# Nanobody substitutions against RaiA

The target is the bacterial ribosome-associated translation inhibitor RaiA.

Target sequence: MRLTTLKATNMELTDAIRAYVDEKIEQLRRICGDFDPADDLKMEVGKSTQHHAKGPYYHAEMHLVLPGKELRAVHEGEDLYEAIDNVKDQLRRQIKEYKDRLKDKSQRASRPGKE

Starting nanobody, numbered sequentially along the chain: QVQLQESGGGLVQPGSSLRLSCAASGFDFEEHYMHWVRQAPGKGPEWVSIILRKGYRTNYATSVKGRFSISRDNPSKTLYLQMNSLRPEDSAVYYCARDDGGDPIEGEFSPEGGYRGQGTQVTVSS

Computed backbone of the complex, before any changes:
Amino acid sequence: MRLTTLKATNMELTDAIRAYVDEKIEQLRRICGDFDPADDLKMEVGKSTQHHAKGPYYHAEMHLVLPGKELRAVHEGEDLYEAIDNVKDQLRRQIKEYKDRLKDKSQRASRPGKE
Amino acid sequence: QVQLQESGGGLVQPGSSLRLSCAASGFDFEEHYMHWVRQAPGKGPEWVSIILRKGYRTNYATSVKGRFSISRDNPSKTLYLQMNSLRPEDSAVYYCARDDGGDPIEGEFSPEGGYRGQGTQVTVSS
Repeated sequence: MRLTTLKATNMELTDAIRAYVDEKIEQLRRICGDFDPADDLKMEVGKSTQHHAKGPYYHAEMHLVLPGKELRAVHEGEDLYEAIDNVKDQLRRQIKEYKDRLKDKSQRASRPGKE
Repeated sequence: QVQLQESGGGLVQPGSSLRLSCAASGFDFEEHYMHWVRQAPGKGPEWVSIILRKGYRTNYATSVKGRFSISRDNPSKTLYLQMNSLRPEDSAVYYCARDDGGDPIEGEFSPEGGYRGQGTQVTVSS
């Protein structure tokens, strides 16, 4: 799994934002185990507006293309780094479900043994 | 208005530790993410670390991860950088910076004041 795209809309991609995103992606890699290096992860962050009385709203989105499946997570909020955390957690859950489905199919079609 | 004052730098030997402090005033310190950035002579500024409002979430540049630790004390409006296992390449002026949505290393000073302090010199030399 590799981050192939990190895009920002209506805001700058600072070194701090890049480092934070990289850390969350590394957390996904550790949780999800071995992925094919061709697995493509794309991420977008953005700022919705500066006209709100409460200040700008931020959004984050992750999109992961896996064999036979595309996973997507989106979150909006007043805190950019909290939005990044939220989409990482959403994607982690979806990846776990995807891997569980692959494990079930493999175990029913192959040798008896638990993995 | 917005004031940030760094301290705690000095001349030390490789492998030494230093703790930098940044005293903040003139703004709601606890409502802002804070950064450390550094600039070595003849080089561009380098982002070092960020800490989020409550201090539980932090991150670091790859060059310092595992050696440096950022922290904050919101009641005293103070930001810290604990620097361990210092190397000659860590020699720089260190600045604390308030996160205002811009890039802390390129810092567009607002007409009302700066987003970083005057800095504190760290020199690591044998």

All structures and effects on binding described here are computed predictions, not laboratory measurements.

## CDR1 and CDR2

The starting nanobody is the first template, the design a candidate is built on and compared with. Its Tyr33 hydrogen-bonds to target Asp79 and lies against Asp79 and Tyr81, while its Arg57 forms a salt bridge with target Asp85. What do Y33N and R57T do together?

Prediction: The pair is strongly beneficial, and this candidate becomes the template. Binder Asn33 keeps the hydrogen bond, and Thr57 rests against target Tyr20. The Asp85 salt bridge disappears, as does one between binder Arg53 and target Asp79. Shorter side chains may fit this surface better, though neither substitution can be credited alone.

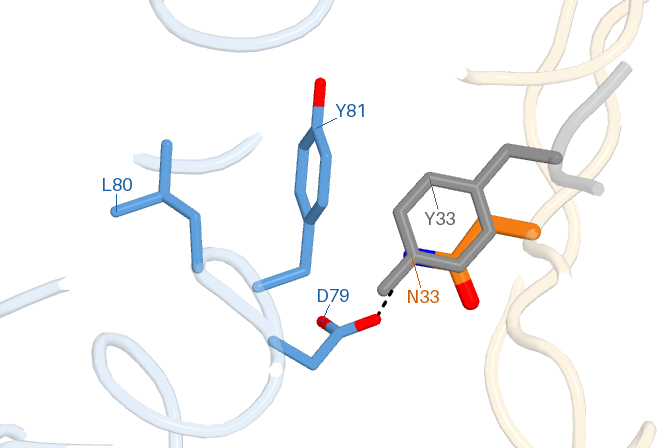
Y33N beside target Asp79, Leu80 and Tyr81, with the old side chain gray, the new one orange and target residues blue. Dashes in these pictures mark polar contacts in a single prediction; only those that persist from model to model count as bonds in the text.

## The CDR3 loop

Binder Asp103 touches target Thr14 and sits near the similarly charged Glu12, whereas binder Ile105 and Ser110 have no consistent partner. How does a candidate with D103E, I105L and S110P fare?

Prediction: The effect is neutral, so the template stands. The longer Glu103 forms a salt bridge with target Lys47, and the backbones of binder Asp100 and Gly101 hydrogen-bond to target Tyr58 and Leu80, respectively. Leu105 and Pro110 remain unengaged. The contacts do not explain why these added bonds bring no gain.

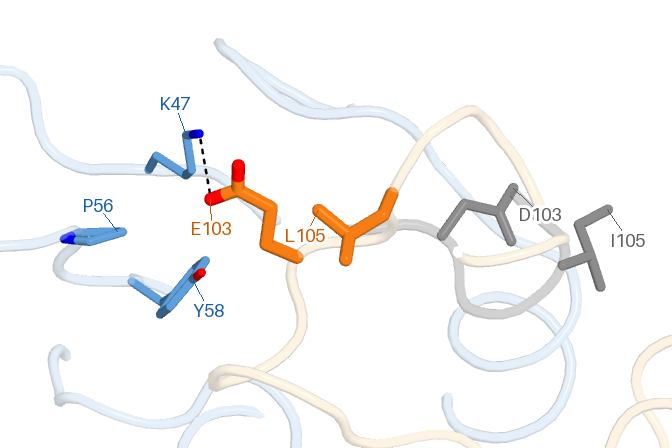
D103E and I105L near target Lys47, Pro56 and Tyr58, with the old binder overlaid on the new pose.

Binder Gly101 grazes target Tyr58, and binder Gly107 makes no lasting contact. What follows from G101N and G107P?

Prediction: These substitutions are neutral and are not kept. Asn101 lies against target Tyr58 and hydrogen-bonds to the Leu80 backbone, but binder Asp99 now approaches target Asp79. Repulsion between the acids may offset the new bond.

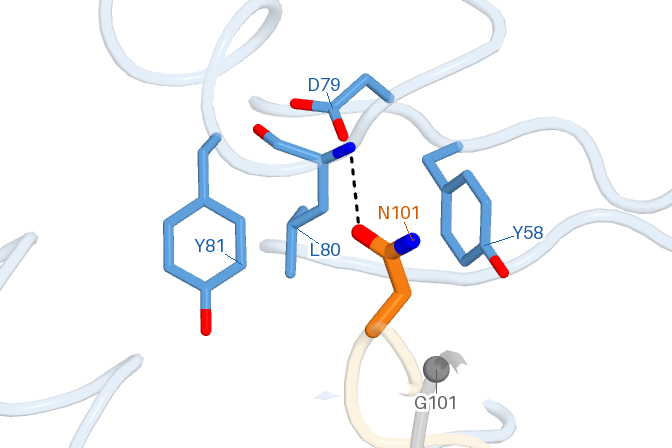
G101N among target Tyr58, Asp79, Leu80 and Tyr81.

## Around target Tyr20 and Tyr81

Binder His35 brushes target Ala16 and Tyr81. Binder Thr57 and Asn59 both touch target Tyr20, and Asn59 also hydrogen-bonds to the backbone of target Ala19. What is the effect of H35S, T57F and N59M?

Prediction: The combination is strongly deleterious and is dropped. The candidate cannot be placed reliably on RaiA, so its contacts are unknown. Methionine cannot reproduce the amide's hydrogen bond, which may contribute.

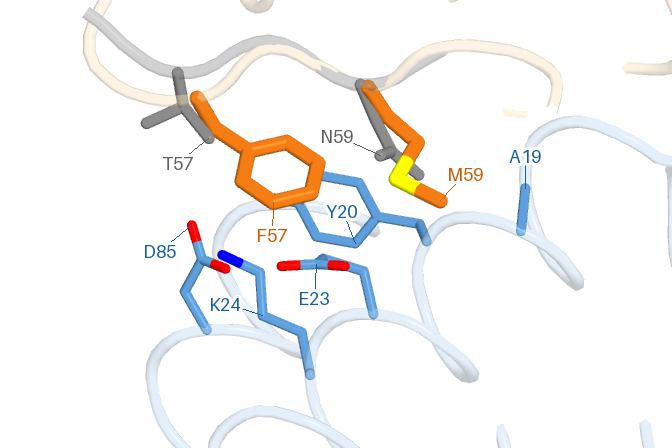
T57F and N59M overlaid on the template's pose, near target Ala19, Tyr20 and Glu23.

Binder Ile50, in CDR2, leans on target Tyr81, while binder Glu106, in CDR3, lies near the negative charge of target Glu12. How do I50Y and E106H compare with the template?

Prediction: They are strongly deleterious, leaving the template in place. No dependable binding arrangement emerges. A tyrosine ring may be too large for the space beside Tyr81, outweighing any relief of charge repulsion.

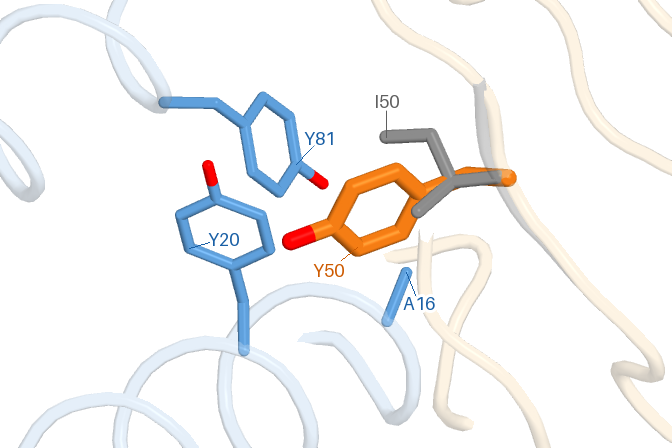
I50Y overlaid on the template's pose, near target Ala16, Tyr20 and Tyr81.

In CDR3, Asp99 lightly contacts target Tyr81, and Asp103 meets target Thr14 close to Glu12. What happens with D99L and D103L?

Prediction: This pair is strongly deleterious and is discarded. Neither leucine holds a contact with the target, suggesting that the loop gains hydrophobic surface with nothing on RaiA to bury it against.

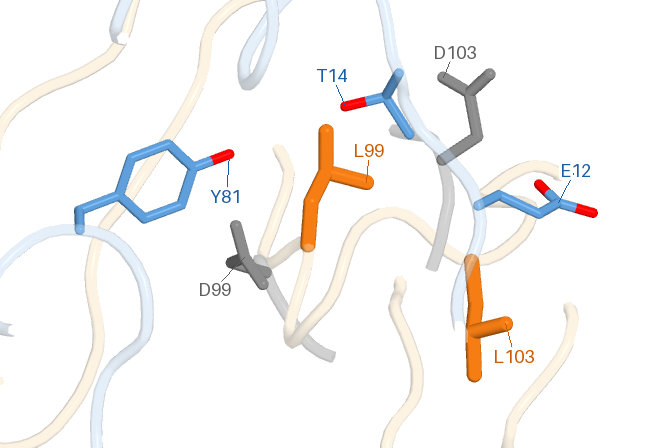
D99L and D103L with target Glu12, Thr14 and Tyr81.

Binder Asn33 hydrogen-bonds to target Asp79, and Leu52 of CDR2 rests on target Tyr81. Where do N33L and L52D leave the design?

Prediction: The result is strongly deleterious, and the template is retained. The complex is too uncertain to read contacts from. Plausibly both substitutions mismatch their partners: a leucine side chain donates no hydrogen bond, and aspartate puts negative charge near target Glu82 and Asp85.

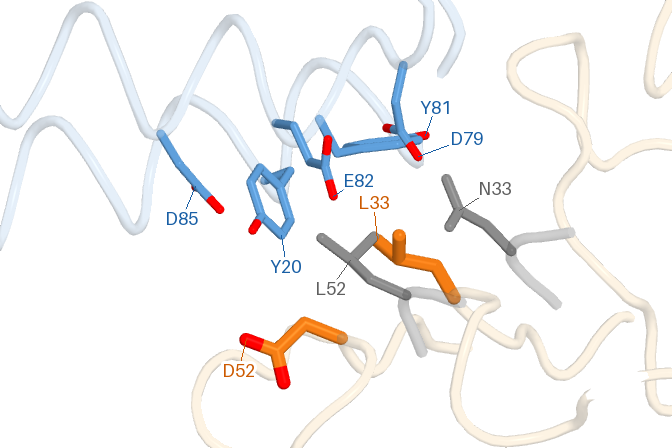
N33L and L52D with target Asp79, Tyr81, Glu82 and Asp85.

Binder Asn59 links to the backbone of target Ala19 and touches Tyr20, while binder Asp103 adjoins target Thr14. What if both become serine, through N59S and D103S?

Prediction: A strongly deleterious effect rules this candidate out. Ser59 still touches Tyr20 but loses the hydrogen bond, and Ser103 only skims Thr14. Serine is probably too short to reach the Ala19 backbone, although the two effects are not separated.

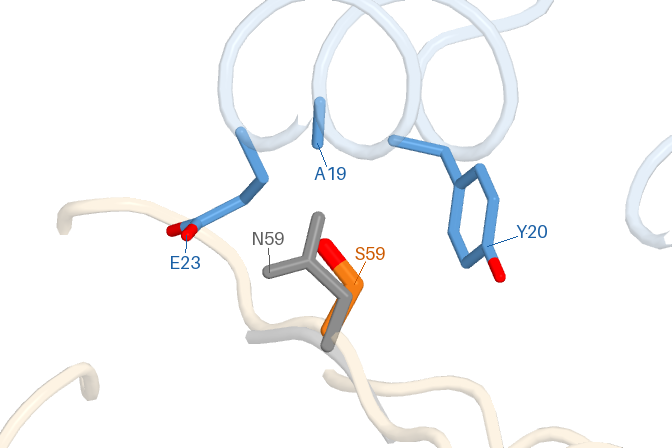
N59S beside target Ala19, Tyr20 and Glu23.

Binder Leu52 contacts target Tyr81, binder Asn59 contacts target Ala19 and Tyr20, and binder Asp103 contacts target Thr14. What comes of L52I, N59R and D103S?

Prediction: Together they are strongly deleterious, and none is carried forward. The binder's position is unresolved. One possible cause is that the long, charged arginine cannot fit where asparagine meets the target helix.

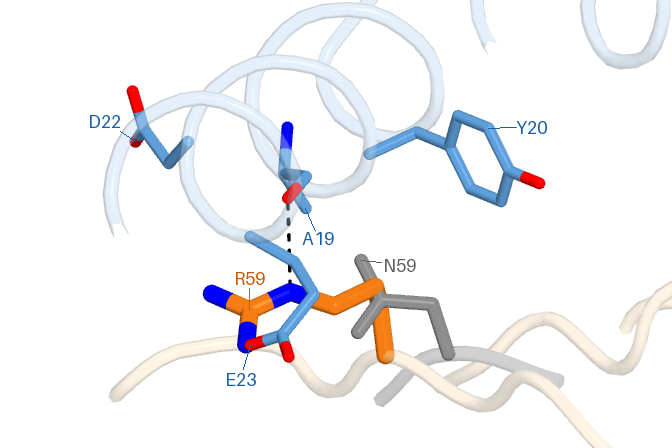
N59R near target Ala19, Tyr20, Asp22 and Glu23.

Binder Thr57 sits on target Tyr20, and binder Asp103 on target Thr14. How do T57V and D103E affect the design?

Prediction: Though chemically modest, they are strongly deleterious and are set aside. No trustworthy complex is obtained. Because D103E appeared earlier in a neutral candidate, suspicion falls on valine, which has threonine's shape but lacks its hydroxyl. The template's contacts do not show why that group would matter.

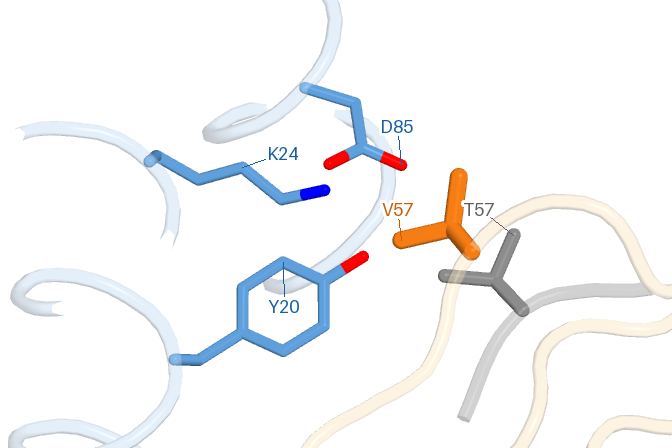
T57V near target Tyr20, Lys24 and Asp85.

In the template, Arg53 of CDR2 forms a salt bridge with target Glu82. Binder His35 just reaches target Ala16 and Tyr81, as binder Gly102 does target Thr14. What results from H35N, R53Q and G102A?

Prediction: The set is strongly deleterious, so the template is unchanged. Without a credible placement the cause is uncertain, but uncharged glutamine gives up a positive charge that seems suited to this acidic patch.

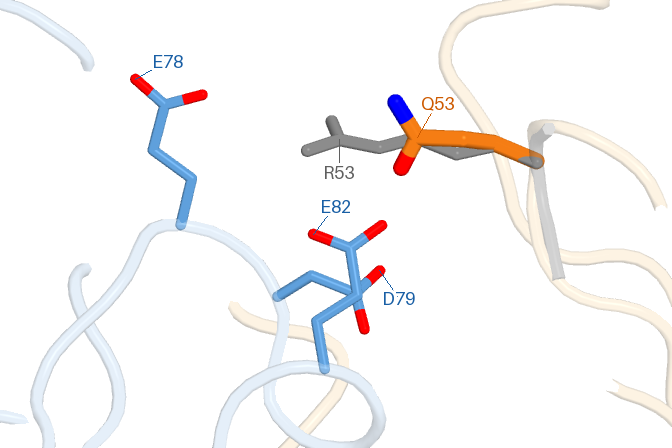
R53Q overlaid on the template's pose, near target Glu78, Asp79 and Glu82.

Binder His35 lies at the edge of target Ala16 and Tyr81, and binder Asn59 bonds to target Ala19 beside Tyr20. What do the aromatic substitutions H35Y and N59W bring?

Prediction: Their effect is strongly deleterious, and both are rejected. The nanobody finds no well-defined position. The larger rings may crowd the target helices, and the asparagine's hydrogen bond is probably lost.

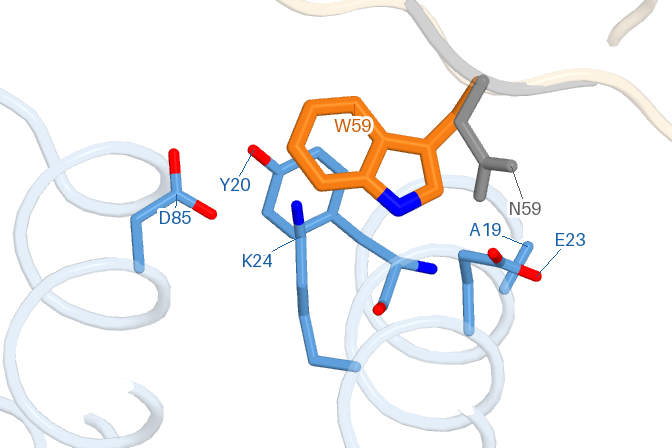
N59W overlaid on the template's pose, near target Ala19, Tyr20 and Lys24.

Binder Leu52 and Thr57 lie against target Tyr81 and Tyr20, respectively, and binder Gly101 brushes target Tyr58. How does a candidate with L52S, T57Y and G101A perform?

Prediction: The substitutions are strongly deleterious and go no further. New contacts cannot be assigned with confidence. Serine may remove useful hydrophobic cover from Tyr81, while tyrosine may fit poorly against Tyr20.

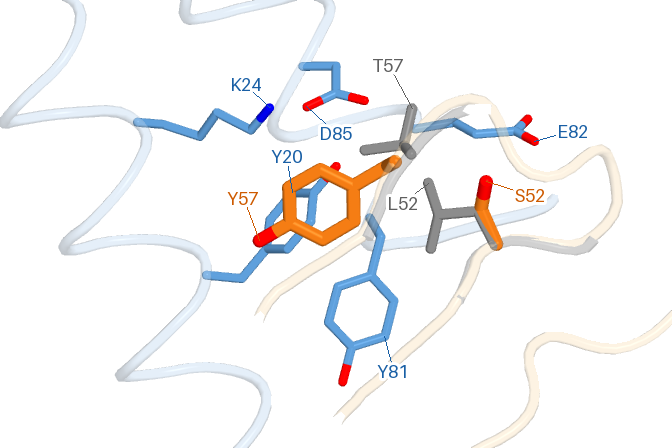
L52S and T57Y overlaid on the template's pose, near target Tyr20, Tyr81 and Asp85.

## Around target Asp79

Binder Asn33 donates a hydrogen bond to target Asp79, and binder Asp99 grazes target Tyr81. What is expected of N33T and D99F?

Prediction: The pair is strongly deleterious, and the template stays. No reliable geometry is available, but threonine may fall short of Asp79, or phenylalanine may crowd Tyr81.

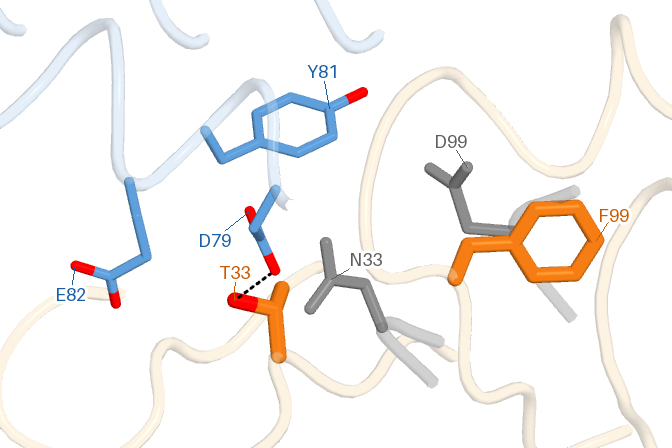
N33T and D99F with target Asp79, Tyr81 and Glu82.

With binder Asn33 bonded to target Asp79, binder Thr57 against target Tyr20 and binder Ile105 lacking a steady partner, what do N33F, T57N and I105N do?

Prediction: They are strongly deleterious and are not adopted. How this candidate would sit is unclear. Phenylalanine cannot make the hydrogen bond that both tyrosine and asparagine offer Asp79, which could be part of the cost.

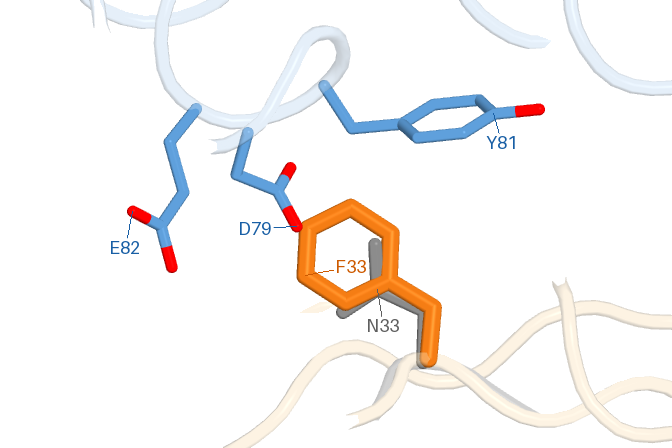
N33F overlaid on the template's pose, near target Asp79, Tyr81 and Glu82.

## CDR3 and its target neighbours

Binder Gly101 skims target Tyr58, binder Asp103 touches target Thr14 near Glu12, and binder Phe109 has no regular contact. What is the outcome of G101N, D103G and F109G?

Prediction: The combination is beneficial, and this candidate becomes the template. Asn101 hydrogen-bonds to target Lys47 and Tyr58 and rests against Lys47. Gly103 only brushes target Thr14 and Tyr81, but the backbone of binder Gly102 now hydrogen-bonds to both. Gly109 stays unengaged, and binder Glu106 is no longer near target Glu12. Since G101N was neutral alongside G107P, the new glycines may help by letting the loop settle differently.

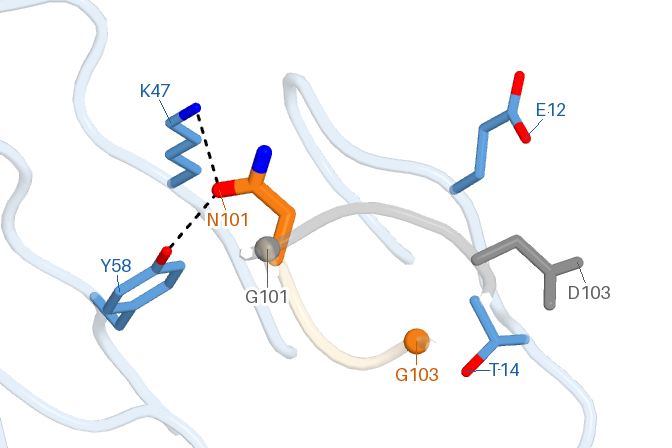
G101N and D103G with target Glu12, Thr14, Lys47 and Tyr58.

Binder Thr57 touches target Tyr20, binder Asn101 bonds to target Lys47 and Tyr58, and binder Gly113 has no stable partner. How do T57R, N101K and G113K fare?

Prediction: The net effect is neutral, so the template holds. Arg57 regains the salt bridge with target Asp85 but approaches the positive Lys24. Lys101 lies along target Glu78 and Asp79 and makes a backbone hydrogen bond with Leu80. Binder Gly102 loses its hydrogen bonds, and Lys113 finds no partner. Gains and losses plausibly cancel.

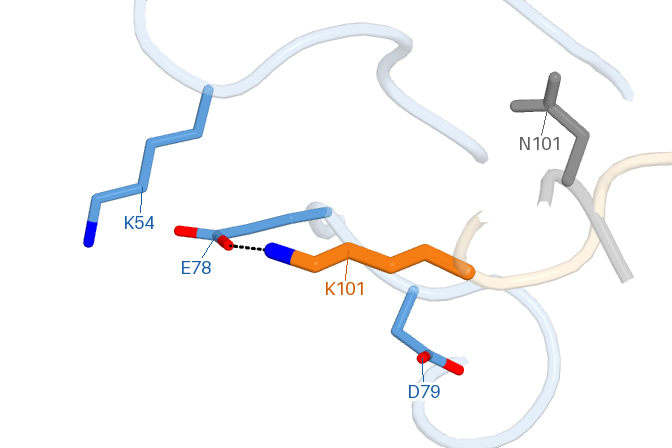
N101K near target Lys54, Glu78 and Asp79, with the old binder overlaid on the new pose.

## The whole interface

The best design carries Y33N, R57T, G101N, D103G and F109G, a set predicted to be strongly beneficial relative to the start.

Final sequence: QVQLQESGGGLVQPGSSLRLSCAASGFDFEEHNMHWVRQAPGKGPEWVSIILRKGYTTNYATSVKGRFSISRDNPSKTLYLQMNSLRPEDSAVYYCARDDNGGPIEGEGSPEGGYRGQGTQVTVSS

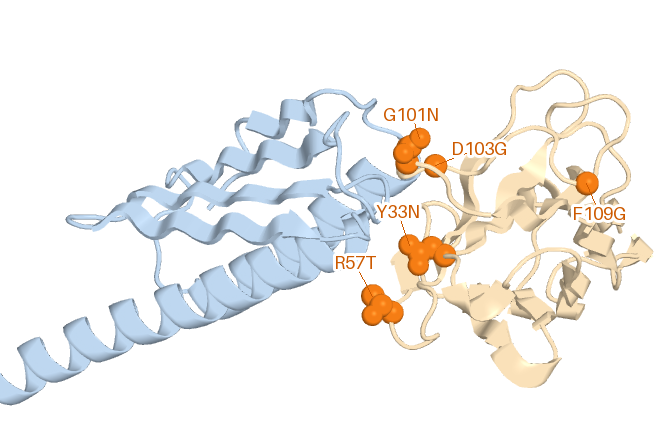
The final complex, with the target pale blue, the binder pale orange and side chains that differ from the start as orange spheres.

The predictions favor compact polar side chains at three binder positions: Asn33 for target Asp79, Thr57 for target Tyr20, and Asn59 for the backbone of target Ala19. They also favor keeping the binder's aliphatic Ile50 and Leu52 against target Tyr81, and its positive Arg53 opposite target Glu82. In the framework, Trp47 covers target Asp15, Ala16 and Ala19, and Lys65 pairs with target Glu23, though neither is varied. In CDR3, the preferred arrangement is Asn101 bonding to target Lys47 and Tyr58, followed by glycines that bring the backbone close to target Thr14 and Tyr81.

The predictions disfavor candidates that replace binder Asn59, put aromatic rings at positions 35, 50 or 57, make position 52 polar, or make position 33 or 99 nonpolar. An added salt bridge does not guarantee a predicted gain. Because every candidate combines substitutions, these preferences for single positions remain inferences.